# Shaping a nanobody against an FMN reductase-like protein

The starting design is a 114-residue nanobody that rests mainly against loops of its target, an NADPH-dependent FMN reductase-like domain-containing protein from Myxococcota.

Target sequence: MRVLAIAGSLRATSSNAALLRAASRVAPAGTELTIYDGLGGLPHFTPDLDVEPIPEPVSALRAQIGAVDALAISSPEYAHGMPGSLKNALDWLVSALEPIGKPVLLVSASPGGALHAHAQLLEVLRTMSMQVIDGGAYVFSRAQLDGEGGITAPQVVAALATGFARLAQACAAG

Starting nanobody: QVQLVESGGGLVQAGGSLRLSCAASGSTSLLRLVGWYRQAPGKQRELVAAIDRKGNKYYADSVKGRFTLSRDNAKNTVYLQMNSLKPEDTAVYYCNVPSIDGYWGQGTQVTVSS

Co-folded model of the target and the binder:
């Protein structure tokens, strides 16, 4: 399966980006995982701009989603919510056909456990009519990464392995 | 503010046809994604079909080949043509514009008798 992976952080040293990069080690054989790198380039959503011509970064995001079988999202928690940059991307996707019915794995991970952001993200993704695979919310930081980008937190490794297996099953059923 | 009005529901025998309409009121056009959902008694609401501004369409597997979406931008109306109806299609049908506000209409009852 082809997977577009979105880390809900703009930081180069993001724990959530590292988590998604490590996911290739635990994903089923034949999984092609691509990290989305355009989050910081999206304009602020406004309904006034959600008309033709659609802003190029938004058209590119929608096209990338349309070109894959599934999404994987790894989100931190900022101020008891999802990051504003991630929500902005999701705002642009509410009126798009490409996400509809598409499987999405959500894993939320932060030093504080990401429970609030995770709950918000589940609601938003379900409202967008995606097939949501709840990968859970975890206490996670860079302290659980080894020097080679491996994850040393067994609960998080198990969650990723289970989540990508369920994601592959959802893609096979469609 | 957008208001949606569903119509065209009714009682029909299995194998029959109905056409549902989703009309948007006000000056706001249906320039975005419009979705048809259904909810049977005791079940969760499910997405049945969706159409975007360009006329691209989504159909749930349970209705592919039997249901057809169309839109009339001049009337701000989306139509769901339902053919070869089955008893399992019995539900309240809702249209929705998945905008920031998640606006829902009242729904229209479709009942398919065996």
């Amino acid at each position: 399966m082809r997977v577009l992976a979105i880390a809900g952080s703009l930081r180069a040293t993001s724990s959530n980006a590292a988590l998604l990069r490590a996911a290739s080690r635990v994903a089923p054989a034949g999984t092609e995982l691509t990290i989305y790198d355009g989050l910081g380039g999206l304009p602020h959503f406004t309904p006034d701009l959600d008309v033709e011509p659609i802003p190029e970064p938004v058209s590119a995001l929608r096209a990338q989603i349309g070109a894959v079988d599934a999404l994987a999202i790894s989100s931190p928690e900022y101020a008891h919510g999802m990051p504003g940059s991630l929500k902005n991307a999701l705002d642009w996707l509410v009126s798009a056909l490409e996400p509809i019915g598409k499987p999405v794995l959500l894993v939320s991970a932060s030093p504080g456990g990401a429970l609030h952001a995770h709950a918000q993200l589940l609601e938003v993704l379900r409202t967008m009519s995606m097939q949501v695979i709840d990968g859970g919310a975890y206490v996670f930081s860079r302290a659980q990464l080894d020097g080679e980008g491996g994850i040393t937190a067994p609960q998080v490794v198990a969650a990723l392995a289970t989540g990508f297996a369920r994601l592959a099953q959802a893609c096979a059923a469609g | 503010q957008v208001q949606l009005v569903e119509s065209g529901g009714g009682l029909v025998q299995a194998g029959g046809s109905l056409r549902l309409s989703c009309a948007a009121s006000g000056s706001t056009s249906l320039l975005r994604l419009v979705g048809w959902y259904r909810q049977a008694p005791g079940k969760q609401r499910e997405l049945v079909a969706a159409i975007d501004r360009k006329g691209n369409k989504y159909y749930a597997d349970s209705v592919k080949g039997r249901f057809t979406l169309s839109r009339d931008n001049a009337k701000n109306t989306v139509y769901l043509q339902m053919n070869s109806l089955k008893p399992e299609d019995t539900a309240v049908y809702y249209c929705n514009v998945p905008s920031i506000d998640g606006y829902w209409g009242q729904g229209t009852q479709v009942t398919v008798s065996s």

Numbering runs sequentially along each chain, not by an antibody scheme. The binder's Arg32 in CDR1 and Lys54 in CDR2 form salt bridges with target Asp50 and Glu52, respectively. Binder Arg32 and Leu33 lie against target Ser95, while binder Leu33, Leu47 and Tyr58 gather around target Ile100.

All structures and shifts in binding described here are computational predictions, not observations. Every change is in the binder, and each mutant is compared with the reference, the best design so far.

## Mutant 1

Is arginine in place of Pro98 likely to hurt the interaction? No, it is predicted to help.

Proline at this CDR3 position only grazes target Val94. Arginine reaches target Ile100 and hydrogen-bonds to Ser129 and the Met128 backbone, suggesting that a long chain tipped with hydrogen-bond donors suits this site. The binder's own Ile100 also gains contact with target Asp91. This mutant becomes the reference.

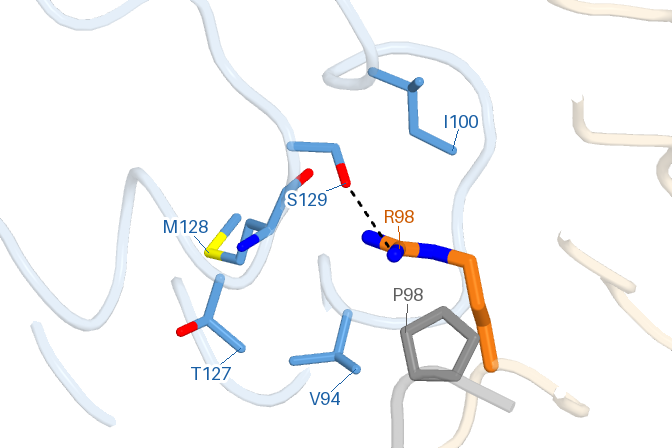
Arginine in place of Pro98 near target Ile100, Met128 and Ser129, with the old side chain gray, the new one orange and target residues blue. Only one of the repeated predictions is pictured each time, with dashes for its possible hydrogen bonds; the text counts only contacts that most of the models share.

## Mutant 2

What happens with serine in place of Arg32 and threonine in place of Tyr58? Predicted binding weakens.

Short, neutral serine gives up the salt bridge to target Asp50. Threonine keeps target Ile100 but trades Gly101 for Leu97, and binder Arg98 slips off target Ile100. Either change could be responsible, and neither is kept.

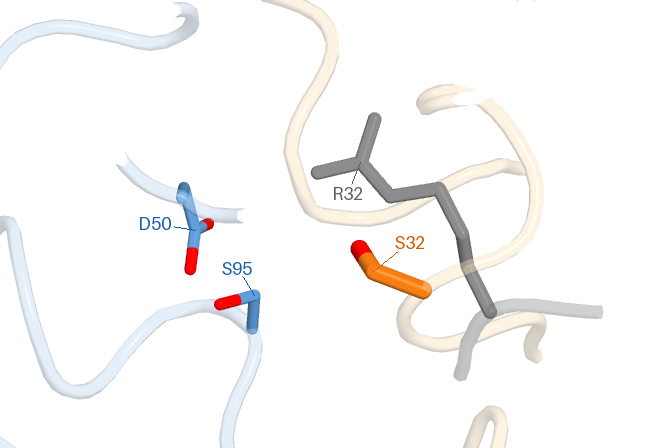
Serine in place of Arg32, near target Asp50 and Ser95.

## Mutant 3

Is the interaction reinforced by tyrosine in place of Leu33 and lysine in place of Arg98? No, it is predicted to be badly undermined.

Tyrosine holds target Ser95 and Leu97 but loses Ala96. Lysine rests on target Val94 without arginine's hydrogen bonds, so positive charge alone seems insufficient. The reference stands.

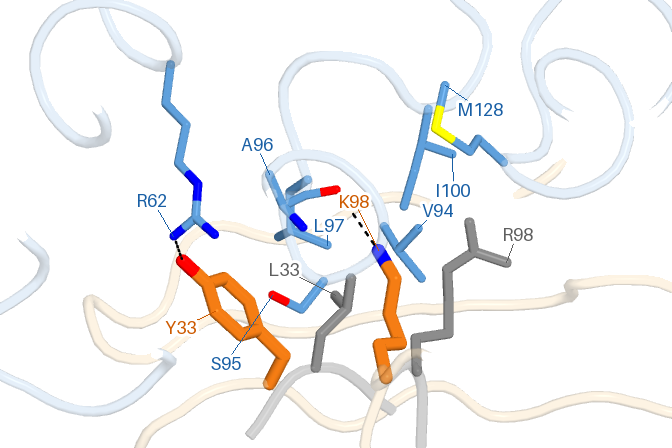
Lysine in place of Arg98 and tyrosine in place of Leu33, near target Val94, Ala96 and Leu97.

## Mutant 4

Where do histidine in place of Arg32 and tryptophan in place of Arg98 belong: stronger binder, weaker binder or no change? A much weaker binder, as modelled.

Histidine touches target Val51 and hydrogen-bonds to the Asp50 backbone, but the salt bridge goes. Tryptophan lies on target Val94 and Ser95, abandoning Ile100, Met128 and Ser129. Binder Ile100 also loses target Asp91. Both changes are dropped.

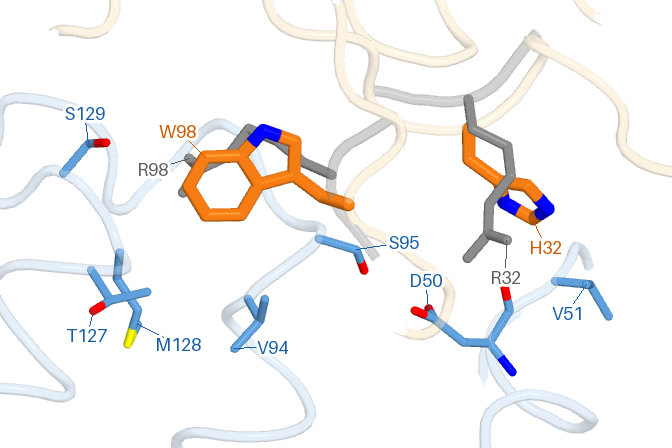
Tryptophan in place of Arg98 and histidine in place of Arg32, near target Asp50, Val51 and Val94.

## Mutant 5

Would lysine in place of Arg53, tryptophan in place of Ser99 and leucine in place of Asp101 hurt binding? Yes, that is the prediction.

Tryptophan settles against target Pro47, Val94 and Ser95, while the lysine and leucine find no lasting contact. Binder Ile100 loses target Phe45 and Asp91, perhaps crowded by its bulky new neighbor. The reference stays.

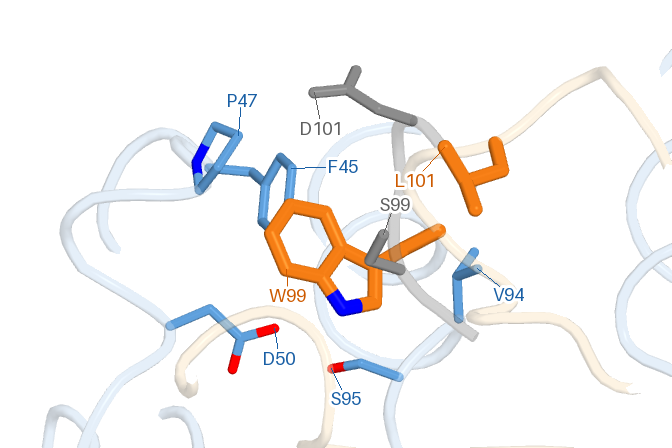
Tryptophan in place of Ser99 and leucine in place of Asp101, with target Phe45, Pro47 and Val94.

## Mutant 6

What happens if we go with valine in place of Lys57 and tryptophan in place of Tyr58? Computed binding improves.

Tryptophan preserves CDR2's packing against target Ile100 and Gly101 and adds a hydrogen bond to that isoleucine's backbone. Valine, like lysine, merely brushes target Leu97. The contacts point toward tryptophan, whose ring NH is a donor, though the two changes are not separated. Both enter the reference.

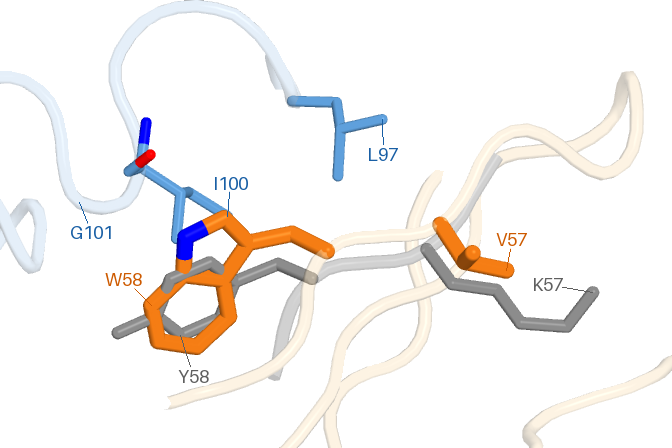
Tryptophan in place of Tyr58 and valine in place of Lys57, near target Leu97, Ile100 and Gly101.

## Mutant 7

Do tyrosine in place of Arg32, tyrosine in place of Ala50 and glycine in place of Asp52 reinforce the interaction? No, it is expected to suffer greatly.

Tyr32 touches target Ser95 but forfeits arginine's bonds to Asp50. Binder Tyr50 meets target Ile100, possibly displacing binder Leu47, which loses that contact. Glycine makes no lasting contact. New contacts from binder Asn56 and Arg98 apparently cannot compensate, and nothing is kept.

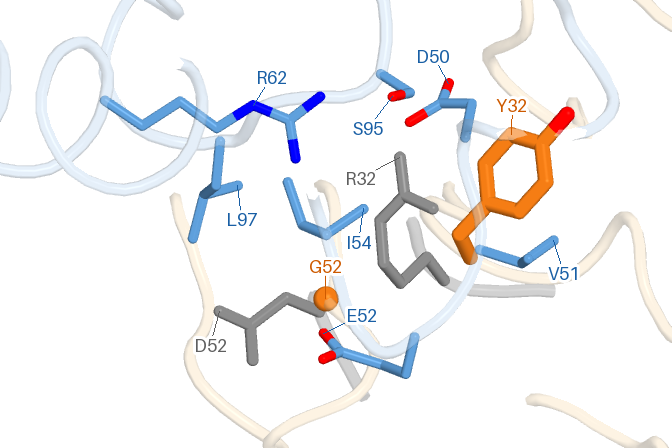
Tyrosine in place of Arg32 and glycine in place of Asp52, with target Asp50, Ser95 and Leu97.

## Mutant 8

Stronger, weaker or unchanged: which describes histidine in place of Arg32 with asparagine in place of Arg98? Weaker, by prediction.

Histidine sits against target Asp50 and Ser95 without a salt bridge. Asparagine can hydrogen-bond, but seems too short to reach target Met128 and Ser129, and only skims Val94. The reference holds.

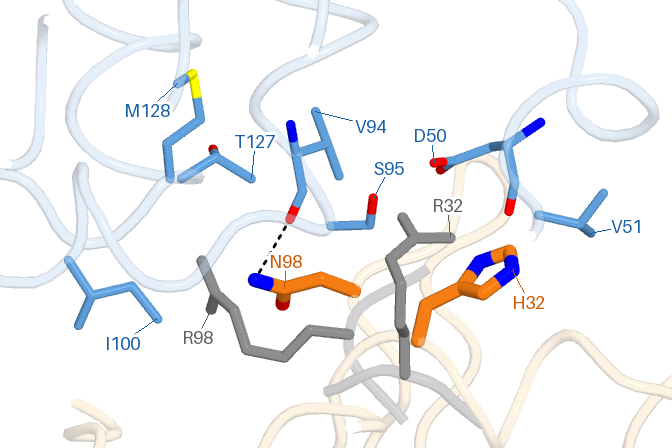
Histidine in place of Arg32 and asparagine in place of Arg98, with target Asp50, Val94 and Met128.

## Mutant 9

Is there likely harm in glycine in place of Asn56, tyrosine in place of Trp58 and proline in place of Arg98? Yes, modelled binding declines.

The two reversions remove hydrogen bonds to target Ile100, Met128 and Ser129, plausibly explaining the loss. Position 56 stays at the fringe of target Leu97 either way. All three changes are discarded.

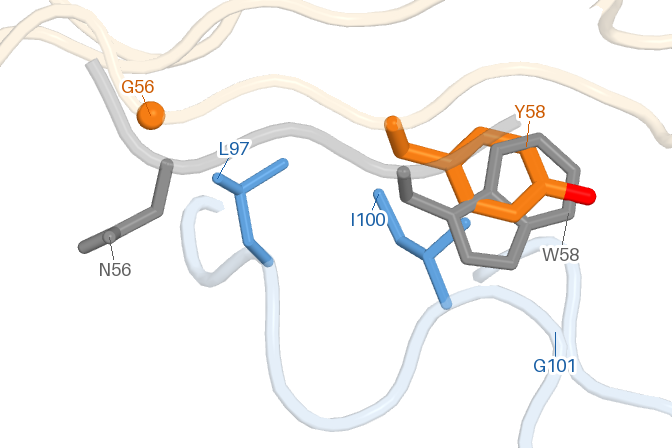
Tyrosine in place of Trp58 and glycine in place of Asn56, near target Leu97, Ile100 and Gly101.

## Mutant 10

What becomes of binding with aspartate in place of Arg32 and leucine in place of Arg98? It is predicted to weaken.

Aspartate hardly meets target Asp50, whose like charge may repel it. Leucine retains contact with target Ile100, but its side chain cannot hydrogen-bond. Neither change carries forward.

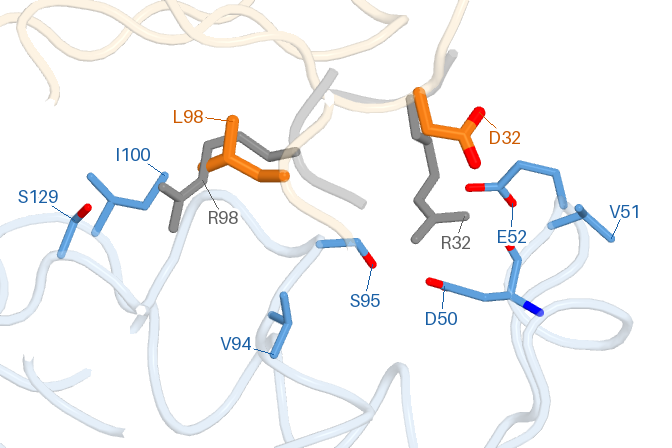
Leucine in place of Arg98 and aspartate in place of Arg32, with target Asp50, Ile100 and Ser129.

## Mutant 11

Is binding strengthened by tyrosine in place of Leu33, isoleucine in place of Asn56 and methionine in place of Trp58? No, the prediction is far worse.

In the reference, Leu33 covers target Ser95 through Leu97, and Trp58 covers target Ile100 and Gly101. The mutant cannot be reliably placed on the target, so its contacts offer no explanation. The reference remains.

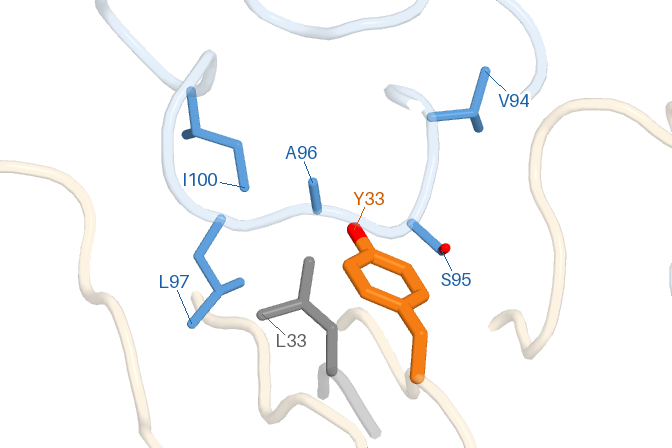
Tyrosine in place of Leu33, with target Ser95, Ala96 and Leu97.

## Mutant 12

How would you sort lysine in place of Ser29, leucine in place of Arg32 and isoleucine in place of Val34: stronger, weaker or unchanged? Stronger, as computed.

Arginine bonds to target Asp50 but also sits near the positive target Arg62. Leucine gives up those bonds and spreads across target Asp50, Val51, Glu52 and Ser95. Lysine adds contact with target Val51, binder Asp52 settles against target Leu97, and position 34 still has no steady partner. Broader packing and less repulsion may outweigh the lost salt bridge. All three CDR1 changes join the reference, with the credit undivided.

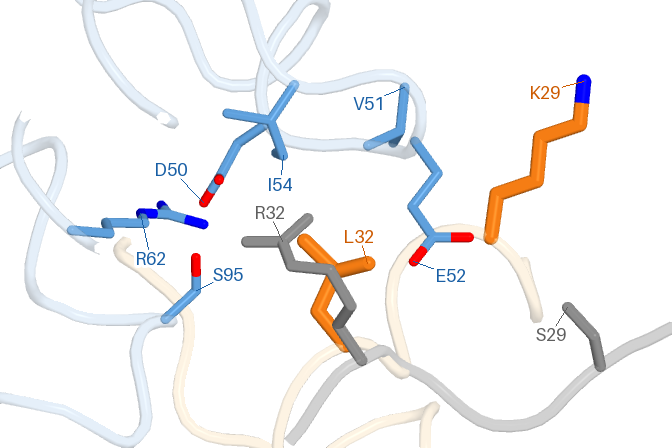
Leucine in place of Arg32 and lysine in place of Ser29, with target Asp50, Val51, Glu52 and Arg62.

## Mutant 13

Would proline in place of both Arg98 and Ile100 hurt the interaction? Yes, it is expected to.

Arginine's hydrogen bonds vanish, as does the binder isoleucine's packing against target Phe45, Pro47, Asp91 and Val94. CDR1 also loses target Val51 and Ala96, hinting that rigid prolines in CDR3 disturb the wider fit. Neither is retained.

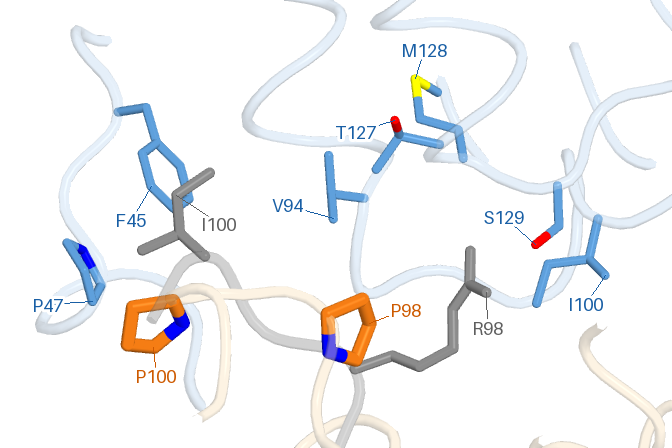
Proline in place of binder Arg98 and Ile100, with target Phe45, Pro47, Val94 and Met128.

## Mutant 14

What happens with tyrosine in place of Trp58 and proline in place of Arg98? Predicted binding falls sharply.

Tyrosine keeps target Ile100 and Gly101 and adds Leu97, so suspicion leans toward proline, which exchanges arginine's contacts for target Val94. Binder Leu33, Asp52 and Ile100 also lose some packing. The reference is unchanged.

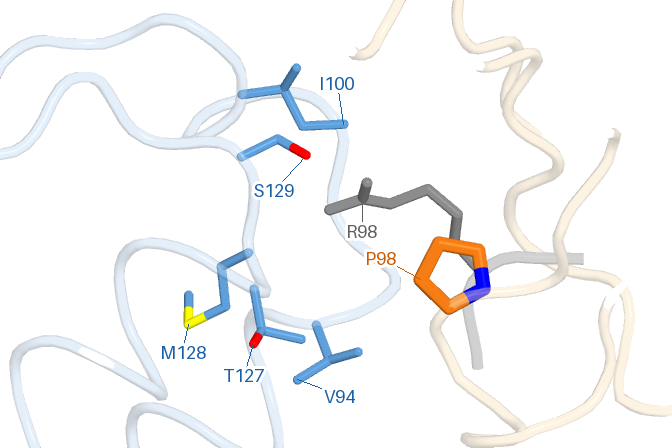
Proline in place of Arg98, with target Val94, Met128 and Ser129.

## Mutant 15

Do valine in place of Leu32 and asparagine in place of Ala50 reinforce the interaction? No, they are predicted to undermine it.

Valine keeps only target Ser95, apparently lacking leucine's reach. Asparagine meets target Ile100, but binder Lys29 loses target Val51 and binder Ile100 loses target Val94. Both changes are set aside.

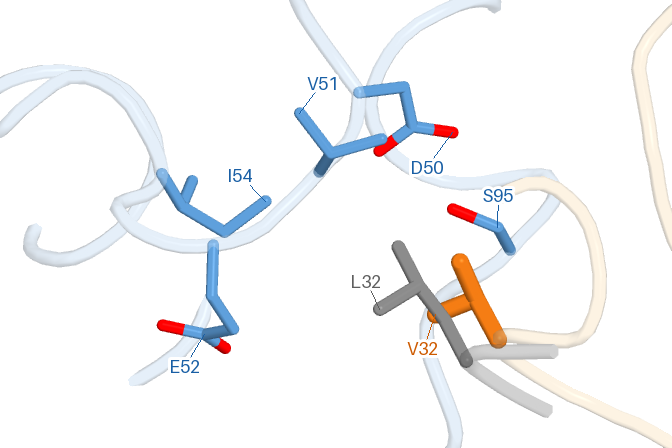
Valine in place of Leu32, with target Asp50, Val51, Glu52 and Ser95.

## What the target favors

The best design is mutant 12, predicted to bind far better than the start. It carries Lys29, Leu32, Ile34, Val57, Trp58 and Arg98.

Final nanobody: QVQLVESGGGLVQAGGSLRLSCAASGSTKLLLLIGWYRQAPGKQRELVAAIDRKGNVWYADSVKGRFTLSRDNAKNTVYLQMNSLKPEDTAVYYCNVRSIDGYWGQGTQVTVSS

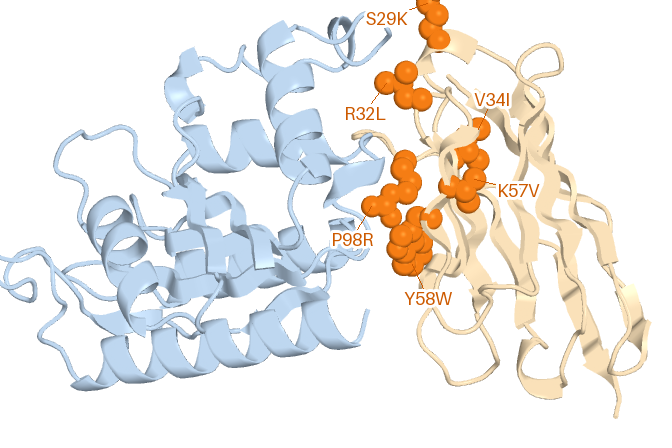
The final complex, with the target pale blue, the binder pale orange and side chains that differ from the start as orange spheres.

The predictions most clearly favor arginine at binder position 98, the only change tested alone. It combines packing against target Ile100 with hydrogen bonds to Met128 and Ser129, which no alternative tried there reproduces.

The other preferences are inferred from combined changes. Position 58 favors tryptophan's broad ring over target Ile100 and Gly101. Position 32 favors leucine along the target's Asp50 to Glu52 loop, accompanied by binder Lys29. Three original aliphatic residues appear worth preserving: Leu33 against target Ser95 through Leu97, framework Leu47 against target Ile100, and binder Ile100 against the largely hydrophobic patch around target Phe45 and Val94.

The predictions disfavor designs with small, acidic or aromatic residues at binder position 32, tyrosine at 33, larger residues at 50, tryptophan at 99, or proline at 98 or 100. They also suggest caution with any new contact that costs an established one nearby.